A proline at the start of a helix, just past an extended loop, marks the site on 50S ribosomal protein L29 from Caudoviricetes that an antibody Fv was designed to recognize. All structures and binding effects described here were computed, and none is an experimental finding.

Target: MTAKKKPITDPALASWDALNAAVMQMDEKQAQALLKKELAGRKRTMFVKRIHSRINKLRADRERAELEEQIK

Starting design: VH: QVQLVQSGAEVKKPGASVKVSCKASGYTSTDDSVHWVRQAPGQGLEWMGTIYLLYNIKNYAQKFQGRVSMTRDTSTSTVYMELSSLRYEDTAVYYCARADNNWYFVVTDDKPPLKVYWGQGTLVTVSS VL: QSVLTQPASVSGSPGQSITISCTGTSSNIGGGYYVSWYQQHPGKAPKLMIYEDSKRASGVSSRFSGSKSGNTASLTISGLQAEDEADYYCFSGVNDTTYVFGGGTKLTVL

Predicted starting complex, target first:
């Protein structure tokens, strides 16, 4: 409950609801950048895990799409 | 050289709703935010909420939770603020303020200066 | 009544320096949230003067400066001019998602 001294500068990190809405609209690079911001800032476990989960999904989808192109 | 033009003055009865528009002209960015701020006659400024355009993130002052809704129409560069269940004390001038936050370019030392543009204000009168 | 306390009015003569205070708590200004300052002339929309505690907005005279210490933010206007007569509002986050304006200060230039 204690706020760290660093202000939140990305509105996607300002609340759990904002994070969930934003990550569903991000591409892989945007999500990676968001993770970097959280790790440089508040380092909140649930936020880190949520962003990393989204990154994993996006990476898996990209890799699958690449494999599907190779099958052709 | 962004200009914000708000919809015209409105007279409403208690219990009604009002929807104020704020249309931007000139060059704007998808990562802008739009604040809604009101000012009752002879009173100070009151922040109502903010909509962040890129991901459609909305944050409202607790006082207005449940009565306010902020939306966007990216095709017309317009944002809207709707206030429902109007009361006499909601009589005020309603302003939109658009900020070029540039927060998606954050490398720690390189942010351009903040620019904030204001609409002309919309008088909403609640009267029986 | 705002949680950010400003004096109702301040006054000064042309050429003087004046300071407008904005006092909050350890939950807002003292908790690391940024303070902005807005100027409002009668009948006009507000204008951003200072953001992130001490940064001047584009086109704002160097006569305006902002500072913050503990729970109090301050706007200082040096070389006071007639056109500085206006209402001034501080604006601060009160948590990660919401903001509040101070009650406002009427500056009179004698």

Residues are numbered sequentially along each chain. Each step altered the baseline, the best design up to that point.

Step 1 combined heavy-chain Y55→W and V106→W. In CDR-H2, Y55 lay against target A22, Q25 and M26 and hydrogen-bonded to Q30, while V106 in CDR-H3 grazed target K37. The variant came out ahead in predicted affinity and became the baseline. W55 kept a backbone hydrogen bond to Q25 and traded the Q30 bond for packing. W106 found no steady partner, and heavy-chain W103 lost its backbone bond to K37. The broader ring at 55 may have covered the patch better, although neither substitution was tested alone.

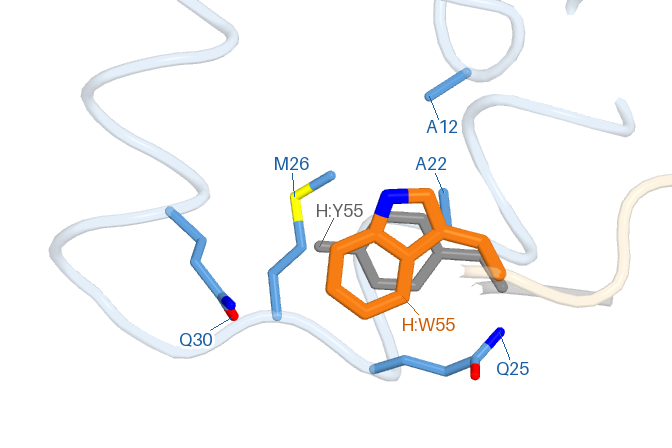
Heavy-chain Y55→W beside target A22, Q25, M26 and Q30, with the old side chain gray, the new one orange and the target blue. In every panel, a dashed line is a polar contact in that particular model; some don't hold up in repeat predictions, and the text doesn't count them.

Step 2 made light-chain D96→S in CDR-L3, where the aspartate touched target I8 and A14 and formed a salt bridge with R42. The substitution strongly disfavored modelled binding, and no reliable pose emerged. A short, neutral serine probably could not replace the charge pairing.

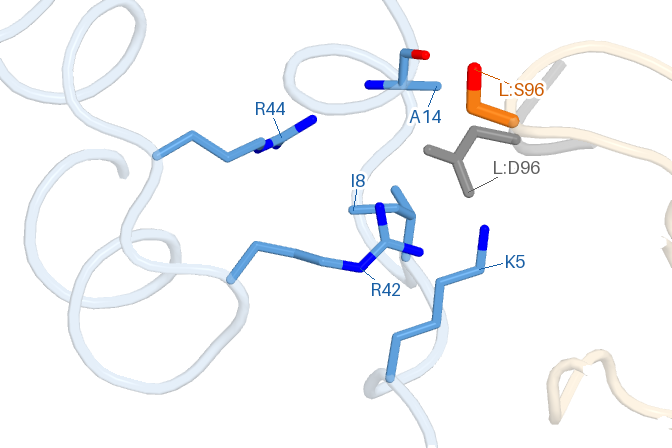
Light-chain D96→S, overlaid on the baseline pose, near target I8, A14 and R42.

Step 3 made heavy-chain Y104→F, at a CDR-H3 residue that brushed target D10, Q30 and K37. Put simply, the binder was predicted to stick more tightly, and F104 was retained. It packed against Q30, and both it and W103 made backbone hydrogen bonds to K37. Removing the hydroxyl may have let the ring settle closer.

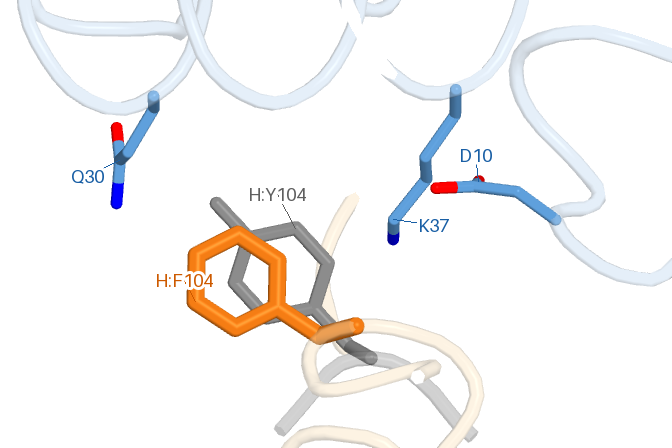
Heavy-chain Y104→F with target D10, Q30 and K37.

Step 4 paired heavy-chain F105→Y and V107→A in CDR-H3. F105 only skimmed target K37, and V107 had no lasting contact. By prediction, this variant might well bind far less tightly than the baseline. It gave no dependable pose, and the sparse original contacts did not explain why.

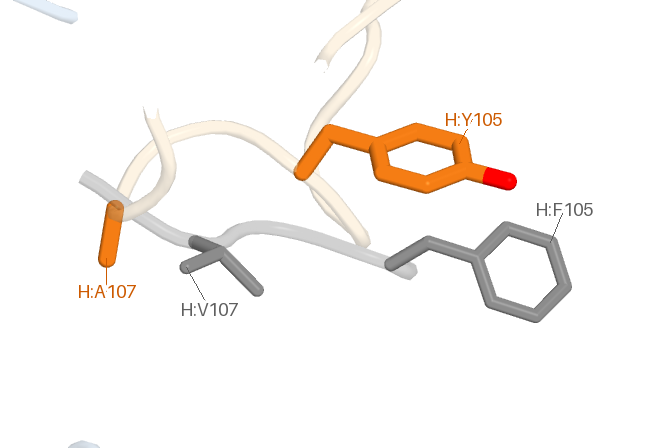
Heavy-chain F105→Y and V107→A, with no target residue close enough to draw.

Step 5 made heavy-chain F104→H, replacing the ring that rested on target Q30. Computed affinity came out behind the baseline. H104 hydrogen-bonded to K37 but no longer packed on Q30. Like tyrosine, histidine is more polar than phenylalanine, which suggested a preference for a nonpolar ring here.

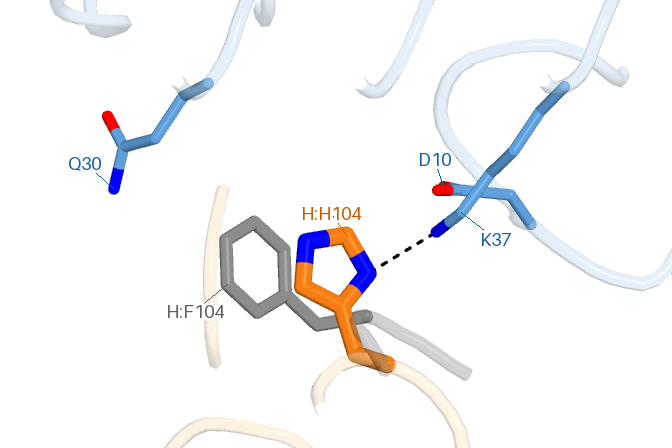
Heavy-chain F104→H with target D10, Q30 and K37.

Step 6 introduced heavy-chain D31→K in CDR-H1, with N101→G and V107→A in CDR-H3. None of the old residues touched the target steadily. The trio favored predicted binding and was carried forward. The new residues made no steady contact either, and the F104 packing on target Q30 disappeared, as did hydrogen bonds from W103 to K37 and from light-chain Y33 to K5. In this baseline, heavy-chain F105 lay on target I8, T9 and P11, and W106 on P7. CDR-H3 may have shifted, but no single substitution could be credited.

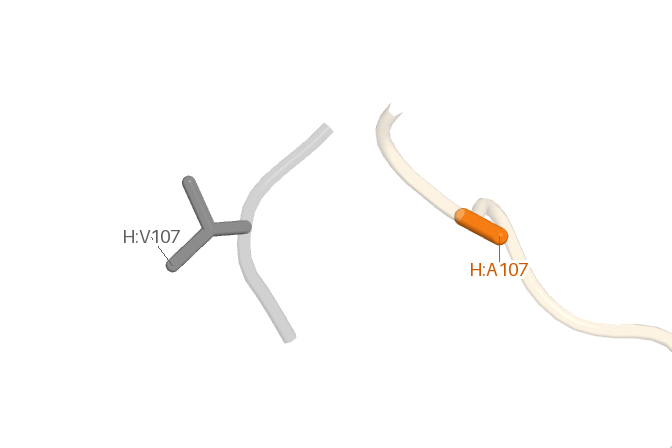
Heavy-chain V107→A, with the old binder overlaid on the new pose and no target residue close enough to draw.

Step 7 made heavy-chain L54→A, W55→Y and W106→T. L54 grazed target Q25, W55 spanned A22, Q25, M26 and Q30, and W106 covered P7. The binder was expected to hold less tightly. A54 still grazed Q25, but Y55 missed Q30, and T106 met K37 instead of P7. The loss of two large rings was a plausible cause.

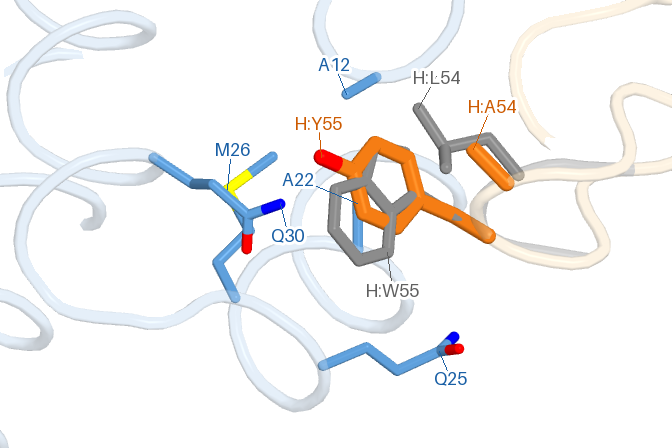
Heavy-chain W55→Y and L54→A near target A22, Q25, M26 and Q30.

Step 8 took the same two heavy-chain tryptophans through W55→Y and W106→T, and added light-chain G93→L at a CDR-L3 position without steady contact. The model suggested much weaker binding than the baseline. Both heavy-chain positions again lost their packing on target Q30 and P7, though light-chain Y33 picked up P7. L93 engaged nothing steadily, so its bulk may have strained its own loop.

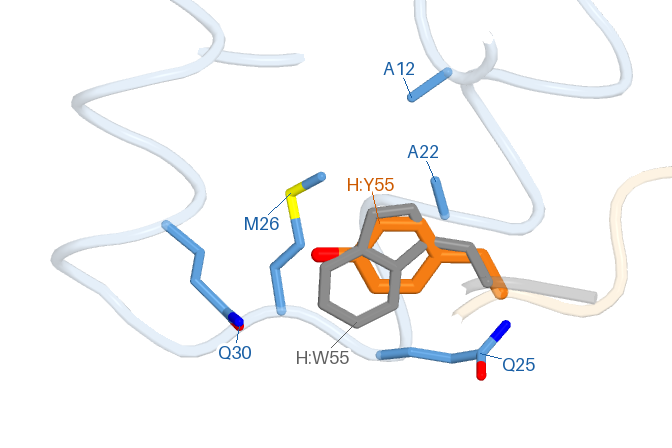
Heavy-chain W55→Y near target A22, Q25, M26 and Q30.

Step 9 combined heavy-chain Y52→R and N102→S with light-chain G32→K. Y52 in CDR-H2 rested on target P11, N102 brushed T9 and P11, and G32 brushed K4. Predicted affinity fell far behind, with no trustworthy pose. Arginine may have suited the nonpolar proline poorly, and the new lysine may have repelled K4.

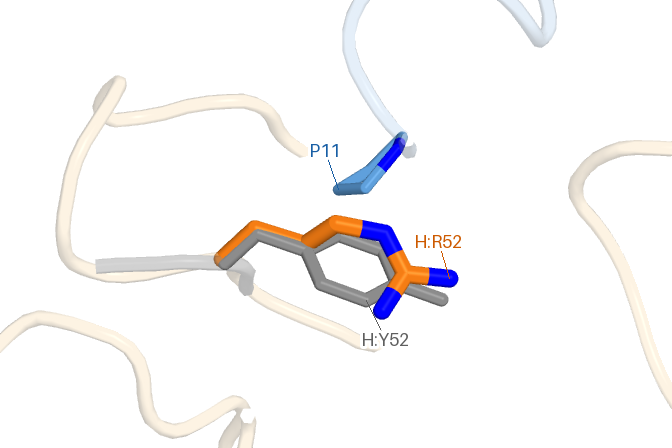
Heavy-chain Y52→R, overlaid on the baseline pose, beside target P11.

Step 10 joined heavy-chain F105→W to light-chain D96→N. F105 covered target I8, T9 and P11, and D96 paired with R42. Together the substitutions sharply disfavored computed binding. W105 merely skimmed P7 and I8, while N96 kept its packing on I8 and A14 but lost the salt bridge. The missing charge echoed step 2, though an oversized ring could also have contributed.

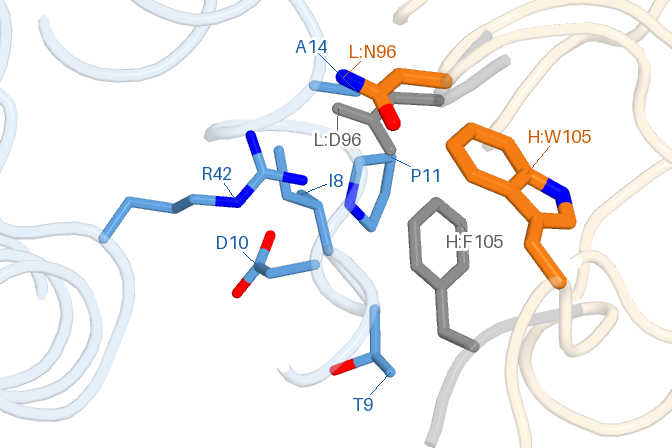
Light-chain D96→N and heavy-chain F105→W with target I8, T9, P11, A14 and R42.

Step 11 made heavy-chain I57→V in CDR-H2, where isoleucine nestled against target P11, A12 and A18. The binder was predicted to stick far less tightly and could not be placed with confidence. Valine is only one carbon smaller, so this hydrophobic patch apparently needed close filling.

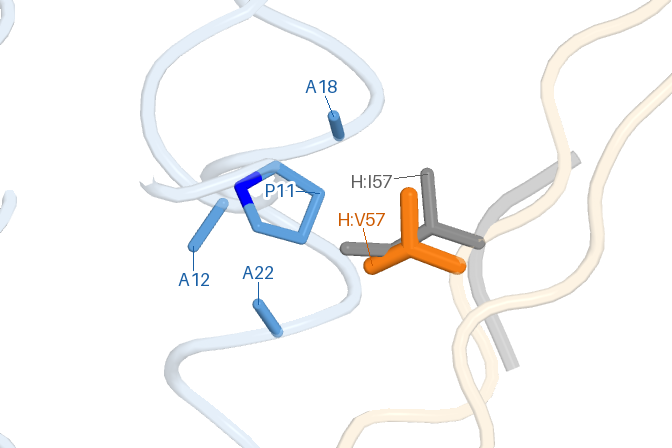
Heavy-chain I57→V with target P11, A12, A18 and A22.

Step 12 paired heavy-chain Y52→V and L54→I, whose original residues lay on target P11 and grazed Q25, respectively. In the model, the variant appeared to bind less tightly than the baseline. Both contacts persisted, and light-chain Y33 regained its hydrogen bond to K5. Valine perhaps offered the proline less surface than an aromatic face had.

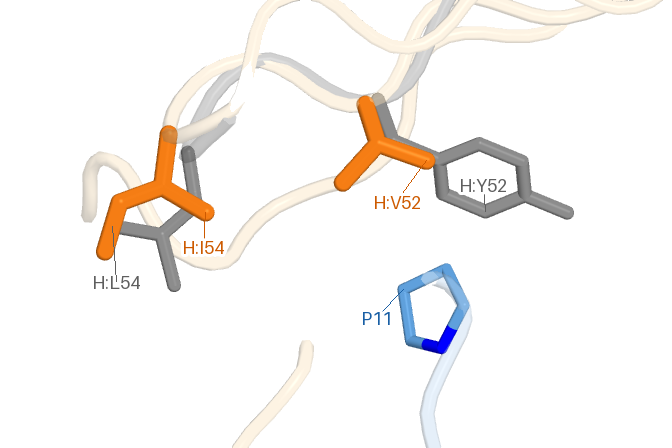
Heavy-chain Y52→V and L54→I near target P11.

Step 13 made heavy-chain Y52→H and F105→G, changing two rings that touched target P11, with F105 also reaching I8 and T9. Modelled affinity came out behind. H52 stayed on P11, but G105 had no steady contact. New contacts from heavy-chain W106 to I8 and light-chain Y33 to K5 seemingly did not make up for the missing phenyl ring.

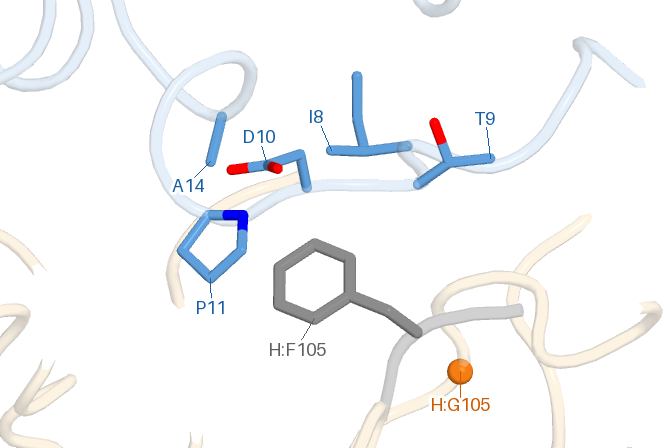
Heavy-chain F105→G with target I8, T9 and P11.

Step 14 combined heavy-chain Y52→M, at the contact with target P11, and light-chain D96→Y, at the salt bridge with R42. The pair heavily disfavored predicted binding and yielded no credible pose. Loss of the carboxylate was again a likely reason, though methionine's share was unknown.

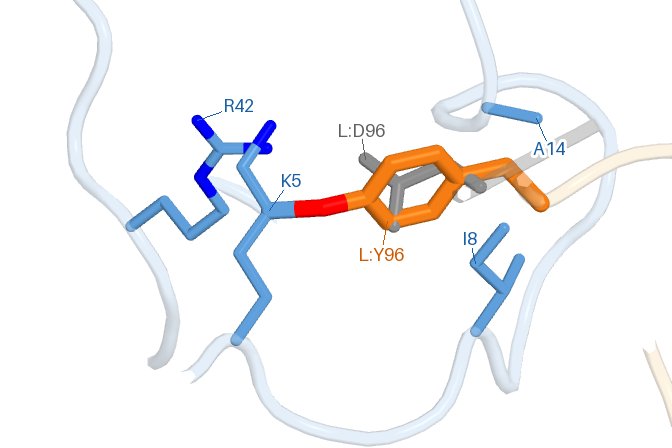
Light-chain D96→Y with target I8, A14 and R42.

Step 15 made heavy-chain W55→S and N102→V. W55 covered target A22, Q25, M26 and Q30, whereas N102 only brushed T9 and P11. The binder was expected to hold far more weakly, and no reliable pose was found. Serine probably left the broad patch uncovered, although its effect was not separated from that of V102.

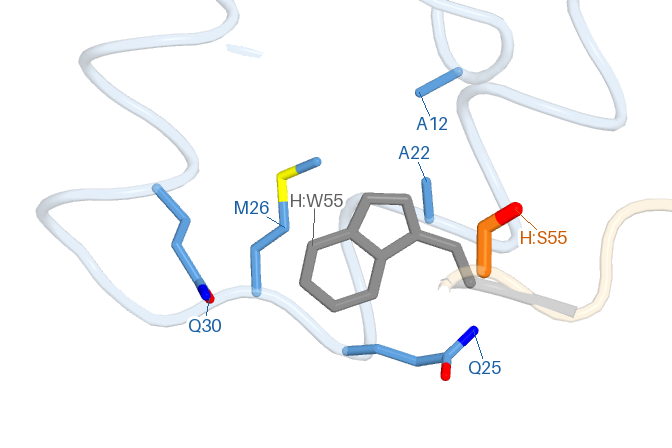
Heavy-chain W55→S, overlaid on the baseline pose, near target A22, Q25, M26 and Q30.

The best design was the baseline from step 6, carrying heavy-chain D31→K, Y55→W, N101→G, Y104→F, V106→W and V107→A. Its predicted binding was far better than that of the start, with moderate confidence in the interface.

Final design: VH: QVQLVQSGAEVKKPGASVKVSCKASGYTSTKDSVHWVRQAPGQGLEWMGTIYLLWNIKNYAQKFQGRVSMTRDTSTSTVYMELSSLRYEDTAVYYCARADGNWFFWATDDKPPLKVYWGQGTLVTVSS VL: QSVLTQPASVSGSPGQSITISCTGTSSNIGGGYYVSWYQQHPGKAPKLMIYEDSKRASGVSSRFSGSKSGNTASLTISGLQAEDEADYYCFSGVNDTTYVFGGGTKLTVL

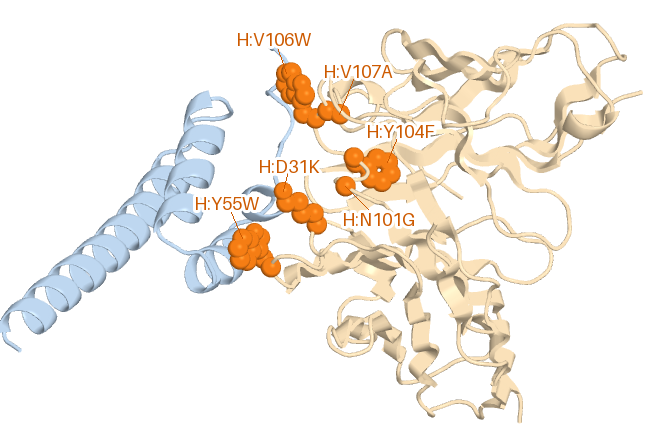
The final complex, with the target pale blue, the binder pale orange and side chains that differ from the start as orange spheres.

The predictions favored close hydrophobic cover of this target, together with one charge pair. The clearest requirements, each supported by a single substitution, were light-chain D96 opposite target R42 and heavy-chain I57 against P11, A12 and A18. Heavy-chain 104 did best as phenylalanine, although it kept no firm contact in the end. Combined substitutions pointed, less certainly, to heavy-chain Y52 on target P11, W55 across A22, Q25, M26 and Q30, F105 on I8, T9 and P11, and W106 on P7. Light-chain T97 on target A14 and the backbone bond from light-chain G30 to target K4 completed the interface but went untested. The models argued against neutralizing D96, shortening I57, shrinking the tryptophans or replacing the rings at 52 and 105.